Exploring edits to a minibinder against a Uma2 family endonuclease

The target is a bacterial Uma2 family endonuclease, or possibly one domain of it. Its site spans a helix, neighboring strands and their loops, with hydrophobic side chains lying among charged ones.

Target sequence: MAETQVEVKRMTLEEVKQLNPDEQPGELVRGVFVPMSRPTIKHGFVAAKVVFLLMRYLERNPIGQVICNDAGFVLEQQIGTLRGPDVSVILNERIPAEGLPDDWWEGAPDLAVEIVSRTQNAHELARKALDYLQAGTKMVWVVDPESKTVAVYTPPNQIRILCEDEVLDGGDVLPGFQIKVGDLFK

Starting binder: MTLKEIYEKEGLTAYDPLEKVAEKVASEKGSSKSALEFFEKNAEAIALFFTEQGYSRYEYIQVIKLFKQ

Predicted complex (target, then binder):
């Protein structure tokens, strides 16, 4: 009788960097490699909306750079945590004079945006958001297309869940950024 | 008082209607606004408790929506 086993892959940051990301996409979470599945069309639609709204704001308020495509952020070096948020913002004050590196970012983004897949539970999402905050991220948006909500996490570990008719506010991170949550999903 | 302690005090389980859960938590915290603030300030612990009790992500969100009404 053959048993199906879930393999727990412990890796270092160096080992993850040697992977072919086209064949083995994923994250590293406290030394454990977590494979990433291909996102759905709805996930990509919402991600594009977020990027557009952030870029529109930043065109008029050029304080940072929008990053997407699950670009890597090294949140913790020793045991190793590498996250690829769906969308992120790094404020210009943290970008060196030579610009954005052609490499993973060493540290946390100022804003991290995670778009929920249907298989994630509430604790997994909360833990992921707190990993960003603990590493220095100033605000996390957890965007849920199924419930049409945005959970906004801010330090130290506060959440505010915004429904469709409520306003997503960029706070101190993106001063003056305001959009209706429902606009993300249509 | 933690969400676990409220459940123990009130005899709540994951089989109770979410409206009853929201009502009992709001009563314990003094109001729906206070219950919402409690959820907002204890996000991971509450999400973990709901996950351990077998609630879906949808049910967790529904309780929060009930506090906002």
């Amino acid at each position: 009788m053959a048993e199906t086993q879930v393999e727990v892959k412990r890796m270092t940051l160096e080992e993850v960097k040697q992977l072919n990301p086209d064949e083995q996409p994923g994250e590293l979470v406290r030394g454990v490699f977590v494979p990433m599945s291909r996102p759905t069309i709805k996930h990509g639609f919402v991600a594009a909306k977020v990027v557009f709204l952030l870029m529109r704001y930043l065109e008029r308020n050029p304080i940072g750079q929008v990053i997407c495509n699950d670009a890597g952020f090294v949140l913790e070096q020793q045991i190793g945590t590498l996250r690829g948020p769906d969308v992120s913002v790094i404020l210009n004050e943290r970008i060196p004079a030579e610009g954005l590196p052609d490499d993973w970012w060493e540290g946390a983004p100022d804003l991290a945006v995670e778009i929920v897949s249907r298989t994630q539970n509430a604790h997994e999402l909360a833990r992921k958001a707190l990993d960003y905050l603990q590493a220095g991220t100033k605000m996390v948006w957890v965007v849920d297309p199924e419930s049409k909500t945005v959970a906004v996490y801010t330090p130290p570990n506060q959440i505010r869940i915004l429904c469709e008719d409520e306003v997503l506010d960029g706070g101190d991170v993106l001063p003056g950024f305001q959009i209706k949550v429902g606009d993300l999903f249509k | 008082m933690t969400l676990k302690e409220i459940y123990e005090k009130e005899g709540l389980t994951a089989y109770d209607p979410l409206e009853k859960v929201a009502e009992k938590v709001a009563s314990e915290k003094g109001s729906s606004k206070s219950a919402l603030e409690f959820f907002e300030k204890n996000a991971e612990a509450i999400a973990l408790f709901f996950t351990e009790q077998g609630y879906s992500r949808y049910e967790y969100i529904q309780v929060i929506k009930l506090f906002k009404q």

The binder has 69 residues, so every residue numbered above 100 here is the target's. All structures and outcomes are computed predictions, untested by experiment. Each mutant is made from and compared with the parent, the best design so far.

The first edit is Y58Q, at a binder tyrosine with no steady target contact. According to the prediction, it makes the binder better at holding the target. Q58 hydrogen bonds to D144 and lies against E146, probably because its amide suits this acidic patch. Binder R57 loses its bonds to Q120 and E146 but reaches A122. This mutant becomes the parent.

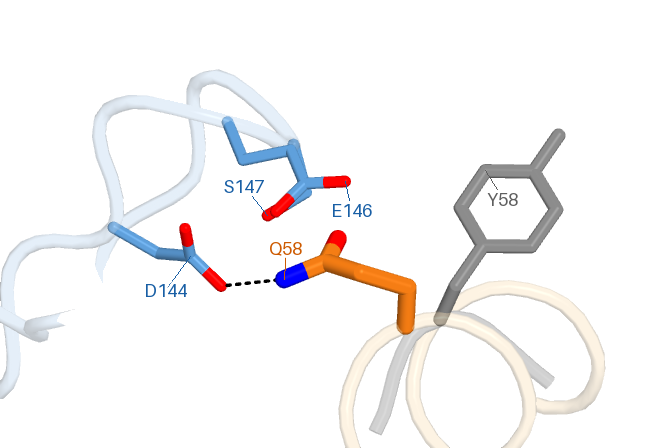
Y58Q beside target D144, E146 and S147, with the old side chain gray, the new one orange and target residues blue. Throughout, dashed lines are the polar contacts of just the one model drawn; some don't hold up in repeat predictions, and the text doesn't count them.

E44H replaces a glutamate that hydrogen bonds to H123, touches L130 and forms a salt bridge with R127. Taken on its own, it appears binding-neutral, so the parent stays. H44 keeps the H123 bond and L130 contact and adds A126, which may offset the lost salt bridge.

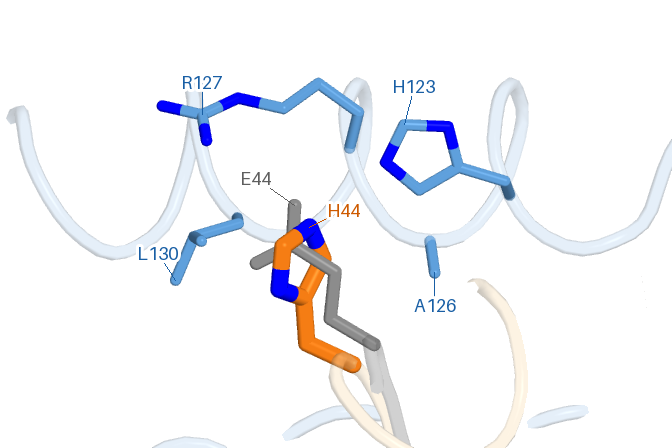
E44H with target H123, A126, R127 and L130.

I61H changes an isoleucine resting on S147 and I161. Modelled binding drops sharply, and the binder has no reliable placement. A polar ring is probably a poor partner for hydrophobic I161.

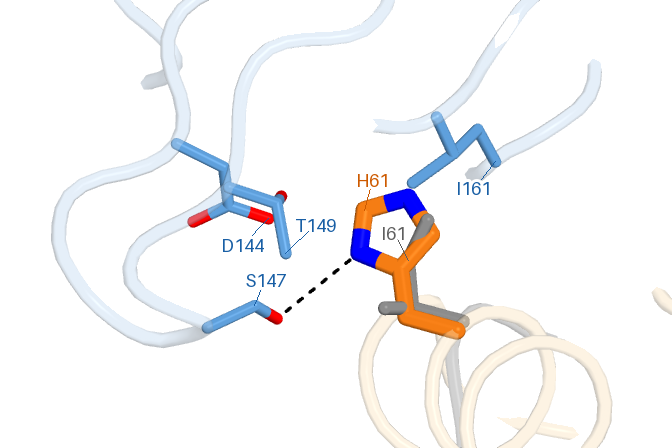
I61H with target D144, S147, T149 and I161.

K68F removes a lysine that bonds to the I161 backbone, touches C163 and pairs with E166. The likely effect is much weaker binding. The model cannot settle on a complex, plausibly because phenylalanine offers neither the hydrogen bond nor the charge.

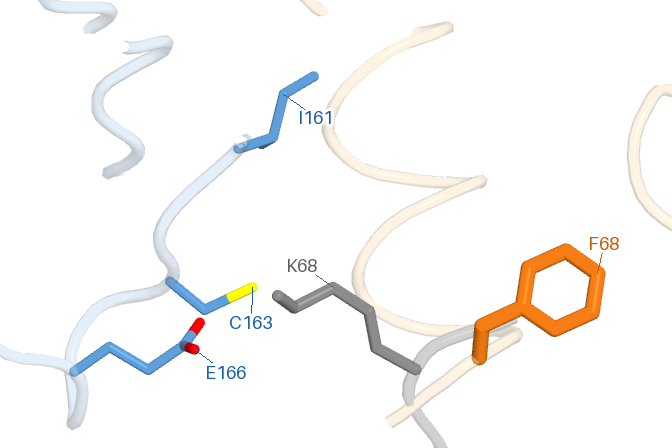
K68F, laid onto the parent's pose, with target I161, C163 and E166.

E40F and A43F come together. Both old residues touch I159, while E40 also contacts R160 and forms a backbone-to-backbone hydrogen bond with I159. Against the parent, the pair is predicted to be far weaker. No convincing arrangement emerges. The rings may crowd the target strand, but neither edit can be singled out.

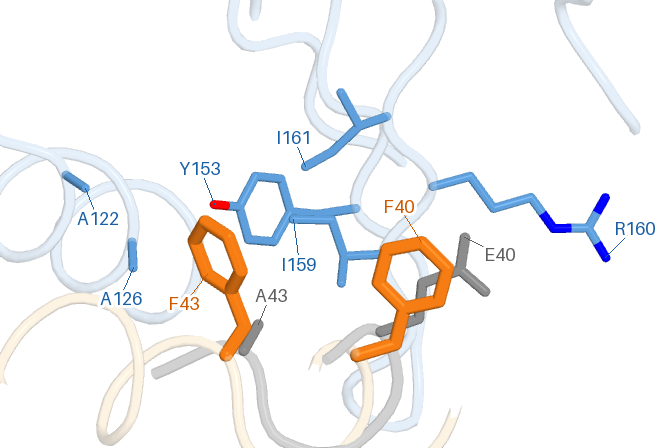
E40F and A43F with target A122, A126, Y153, I159, R160 and I161.

The next mutant combines R57H and I61H. R57 touches V116, A122 and L125 and pairs with D144, while I61 meets S147 and I161. The prediction makes this binder much worse at holding the target. H57 keeps its neighbors without the salt bridge, and H61 hydrogen bonds to T149. Since I61H fares badly alone, the loss says little about R57H.

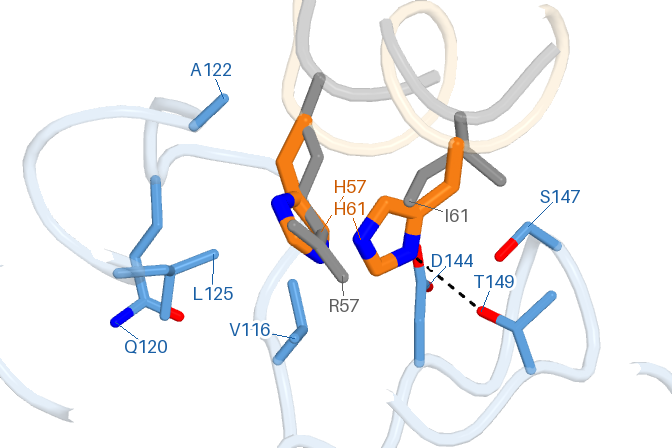
R57H and I61H with target V116, Q120, A122, L125, D144, S147 and T149.

I64V shortens a side chain lying against I161. On its own, it appears to favor binding, and it joins Y58Q in the parent. V64 still touches I161, which binder Y60 now also reaches, while a few contacts shift elsewhere. The smaller residue may let the helix settle more comfortably.

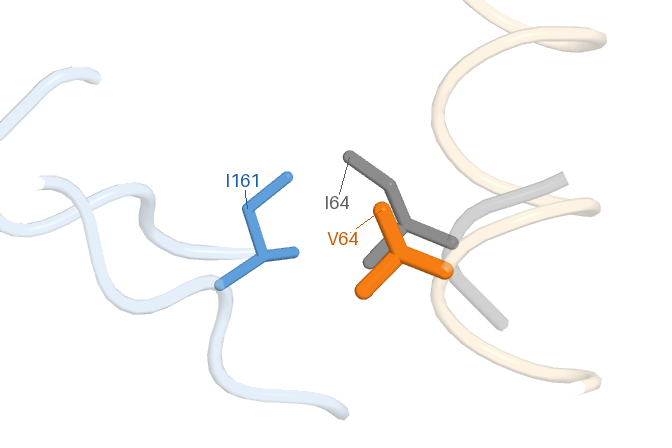
I64V with target I161.

T51D alters a threonine that touches N121 and H123 and hydrogen bonds to the H123 backbone. Binding falls steeply, per the model. D51 bonds to N121 but loses H123. A likely reason is that threonine's hydroxyl and methyl fit the start of this target helix better than a carboxylate does.

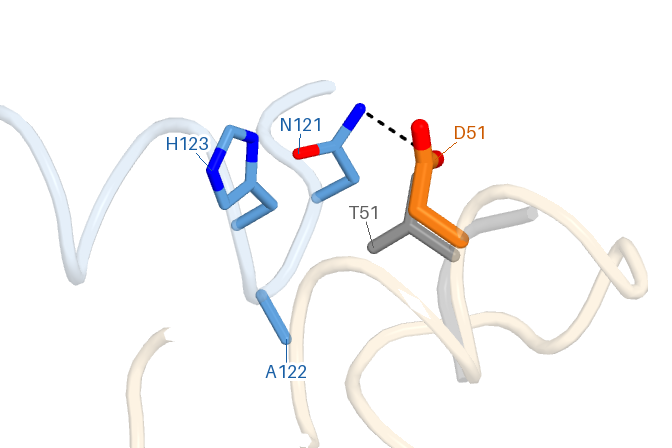
T51D with target N121, A122 and H123.

A47L enlarges an alanine that sits against A122. The expected effect is weaker binding. L47 only grazes A122, H123, A126 and Y153, and binder E44 loses its hold on H123. The extra bulk seems to wedge the helices apart.

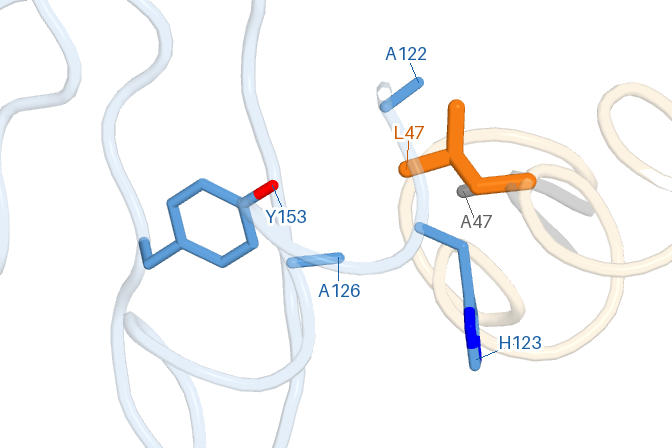
A47L with target A122, H123, A126 and Y153.

A43D puts an acid in place of the alanine touching I159. Compared with the parent, it is predicted to bind far more weakly. D43 hydrogen bonds to Y153, but the backbone bond between binder E40 and I159 disappears. Burying a charge here probably costs more than the new bond repays.

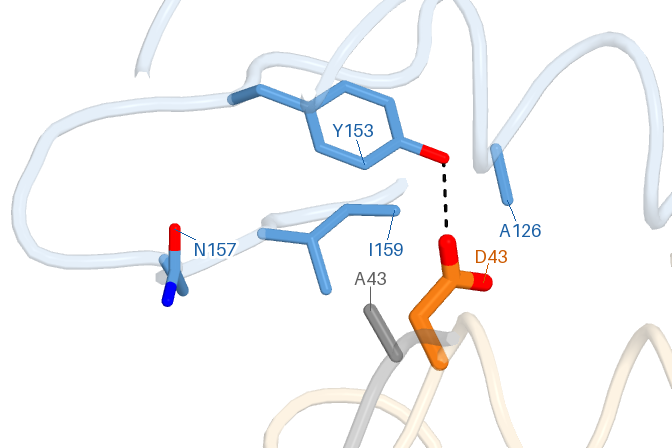
A43D with target A126, Y153, N157 and I159.

E44R reverses the charge of the glutamate contacting H123, R127 and L130. According to the prediction, the binder becomes much worse at holding the target. It has no dependable pose. Histidine is tolerated here, so repulsion from R127 or arginine's length is a likelier cause than the missing salt bridge.

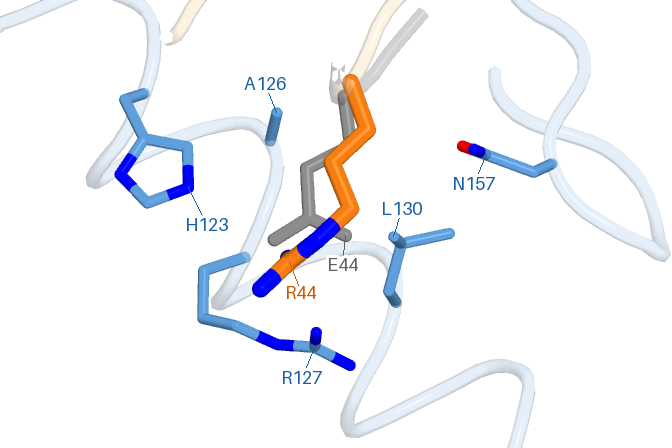
E44R, laid onto the parent's pose, with target H123, A126, R127, L130 and N157.

Q58Y restores the starting tyrosine where glutamine bonds to D144 and touches E146 and S147. Taken alone, it appears to disfavor binding. Y58 again makes no lasting contact, supporting the value of the amide.

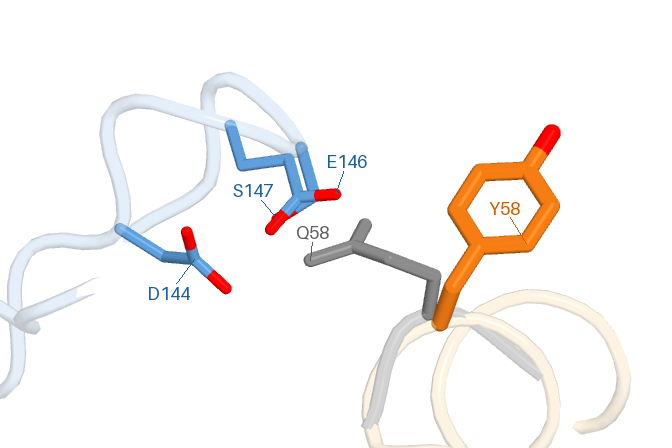
Q58Y with target D144, E146 and S147.

I46V and I61T change two isoleucines, the first without steady target contact and the second resting on I161. Computed binding drops. V46 remains out of contact, T61 merely brushes S147, T149 and I161, and binder Q58 loses its D144 bond. Poorer hydrophobic cover at 61 would fit the I61H result, though I46V could contribute.

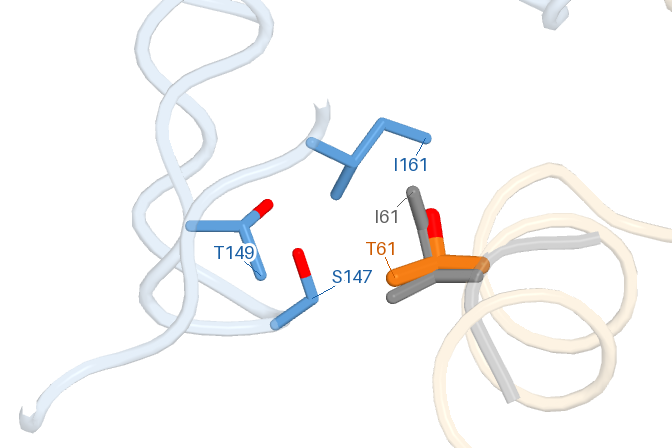
I61T with target S147, T149 and I161.

E40K replaces the glutamate that lies on I159 and pairs with its backbone. The likely result is much weaker binding. The model finds no trustworthy complex. Lysine could make the same backbone bond, so the side chain seems to matter, perhaps through its charge near R160.

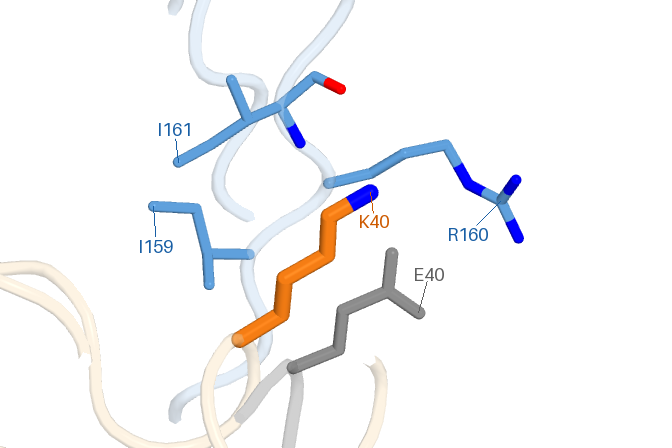
E40K, laid onto the parent's pose, with target I159, R160 and I161.

E40R puts arginine at that same contact with I159. Against the parent, it is predicted to be far weaker. The placement is again uncertain, consistent with R160 repelling a positive charge.

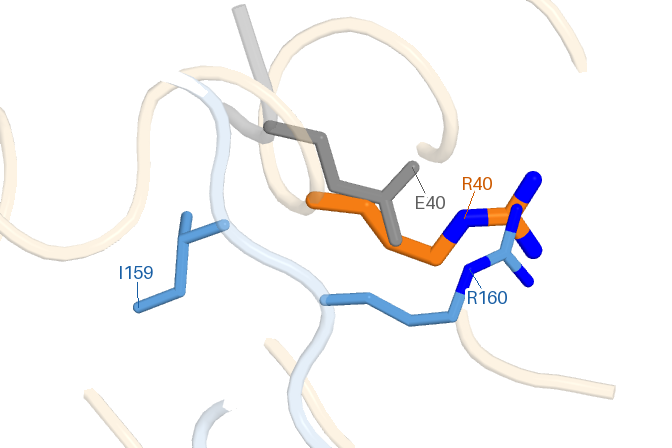
E40R, laid onto the parent's pose, with target I159 and R160.

E40Q and K65Q neutralize the glutamate on I159 and a lysine touching C163. The prediction has this binder holding the target much less well. No clear binding mode remains. Position 40 may need the negative charge itself, although the parent shows no salt bridge there and K65Q could share responsibility.

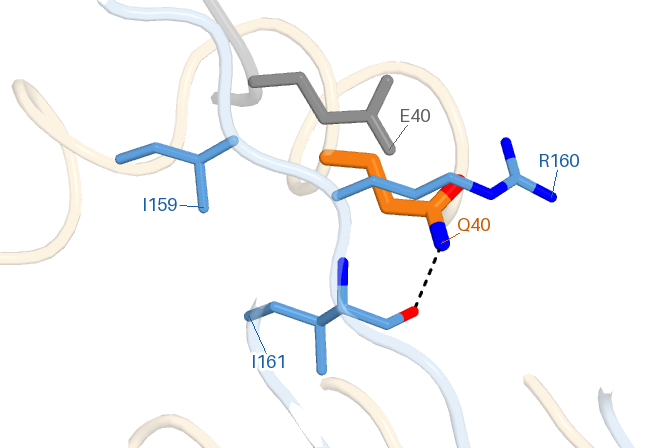
E40Q with target I159, R160 and I161.

A43P and R57Y change the alanine on I159 and the arginine that touches L125 and pairs with D144. Together they appear to favor binding, and both are kept. P43 nestles against Y153, N157 and I159, while Y57 covers V116, A122, L125 and D144. Added nonpolar contact may outweigh the lost salt bridge, but the credit cannot be divided between the edits.

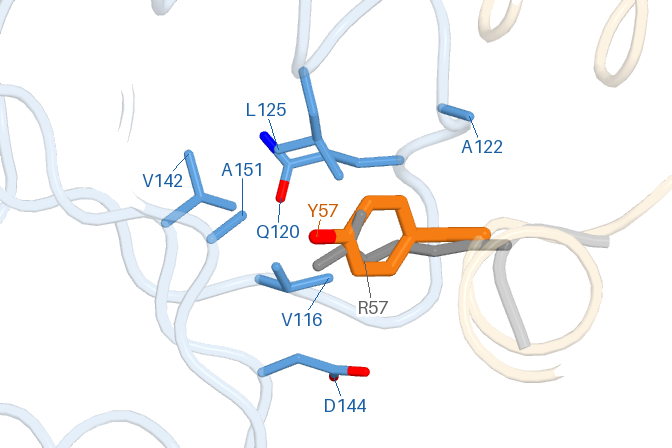
R57Y with target V116, Q120, A122, L125, V142, D144 and A151.

This mutant is the best overall. It carries A43P, R57Y, Y58Q and I64V, has a confidently modelled interface, and is predicted to bind far better than the starting design.

Final binder: MTLKEIYEKEGLTAYDPLEKVAEKVASEKGSSKSALEFFEKNPEAIALFFTEQGYSYQEYIQVVKLFKQ

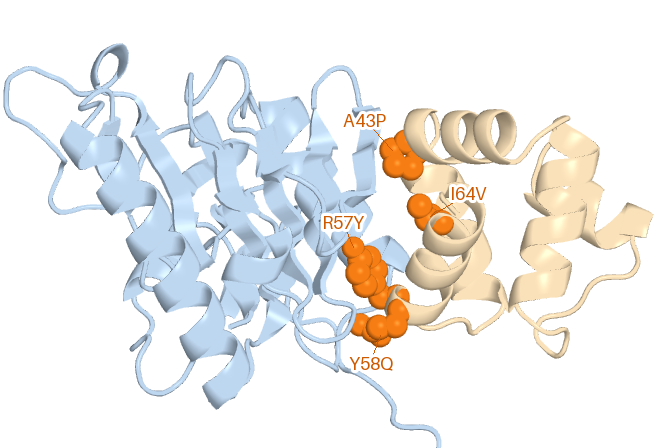
The final complex, with the target pale blue, the binder pale orange and side chains that differ from the start as orange spheres.

For this target, the predictions favor compact nonpolar binder residues at the close contacts: alanine at 47 against A122, and isoleucine at 61 and valine at 64 against I161. Proline at 43 beside I159 and tyrosine at 57 over V116 and L125 are favored as a pair. Binder L48 and Y60 also line the interface, but neither has been varied.

Around this core, the predictions favor glutamate at 40 along I159, glutamate or histidine at 44 beside H123, threonine at 51 for the H123 backbone, glutamine at 58 for D144, and lysine at 68 for E166 and the I161 backbone. They argue against positive charge at 40 or 44, aspartate at 43 or 51, extra bulk at 47, polar residues at 61, tyrosine at 58 and phenylalanine at 68.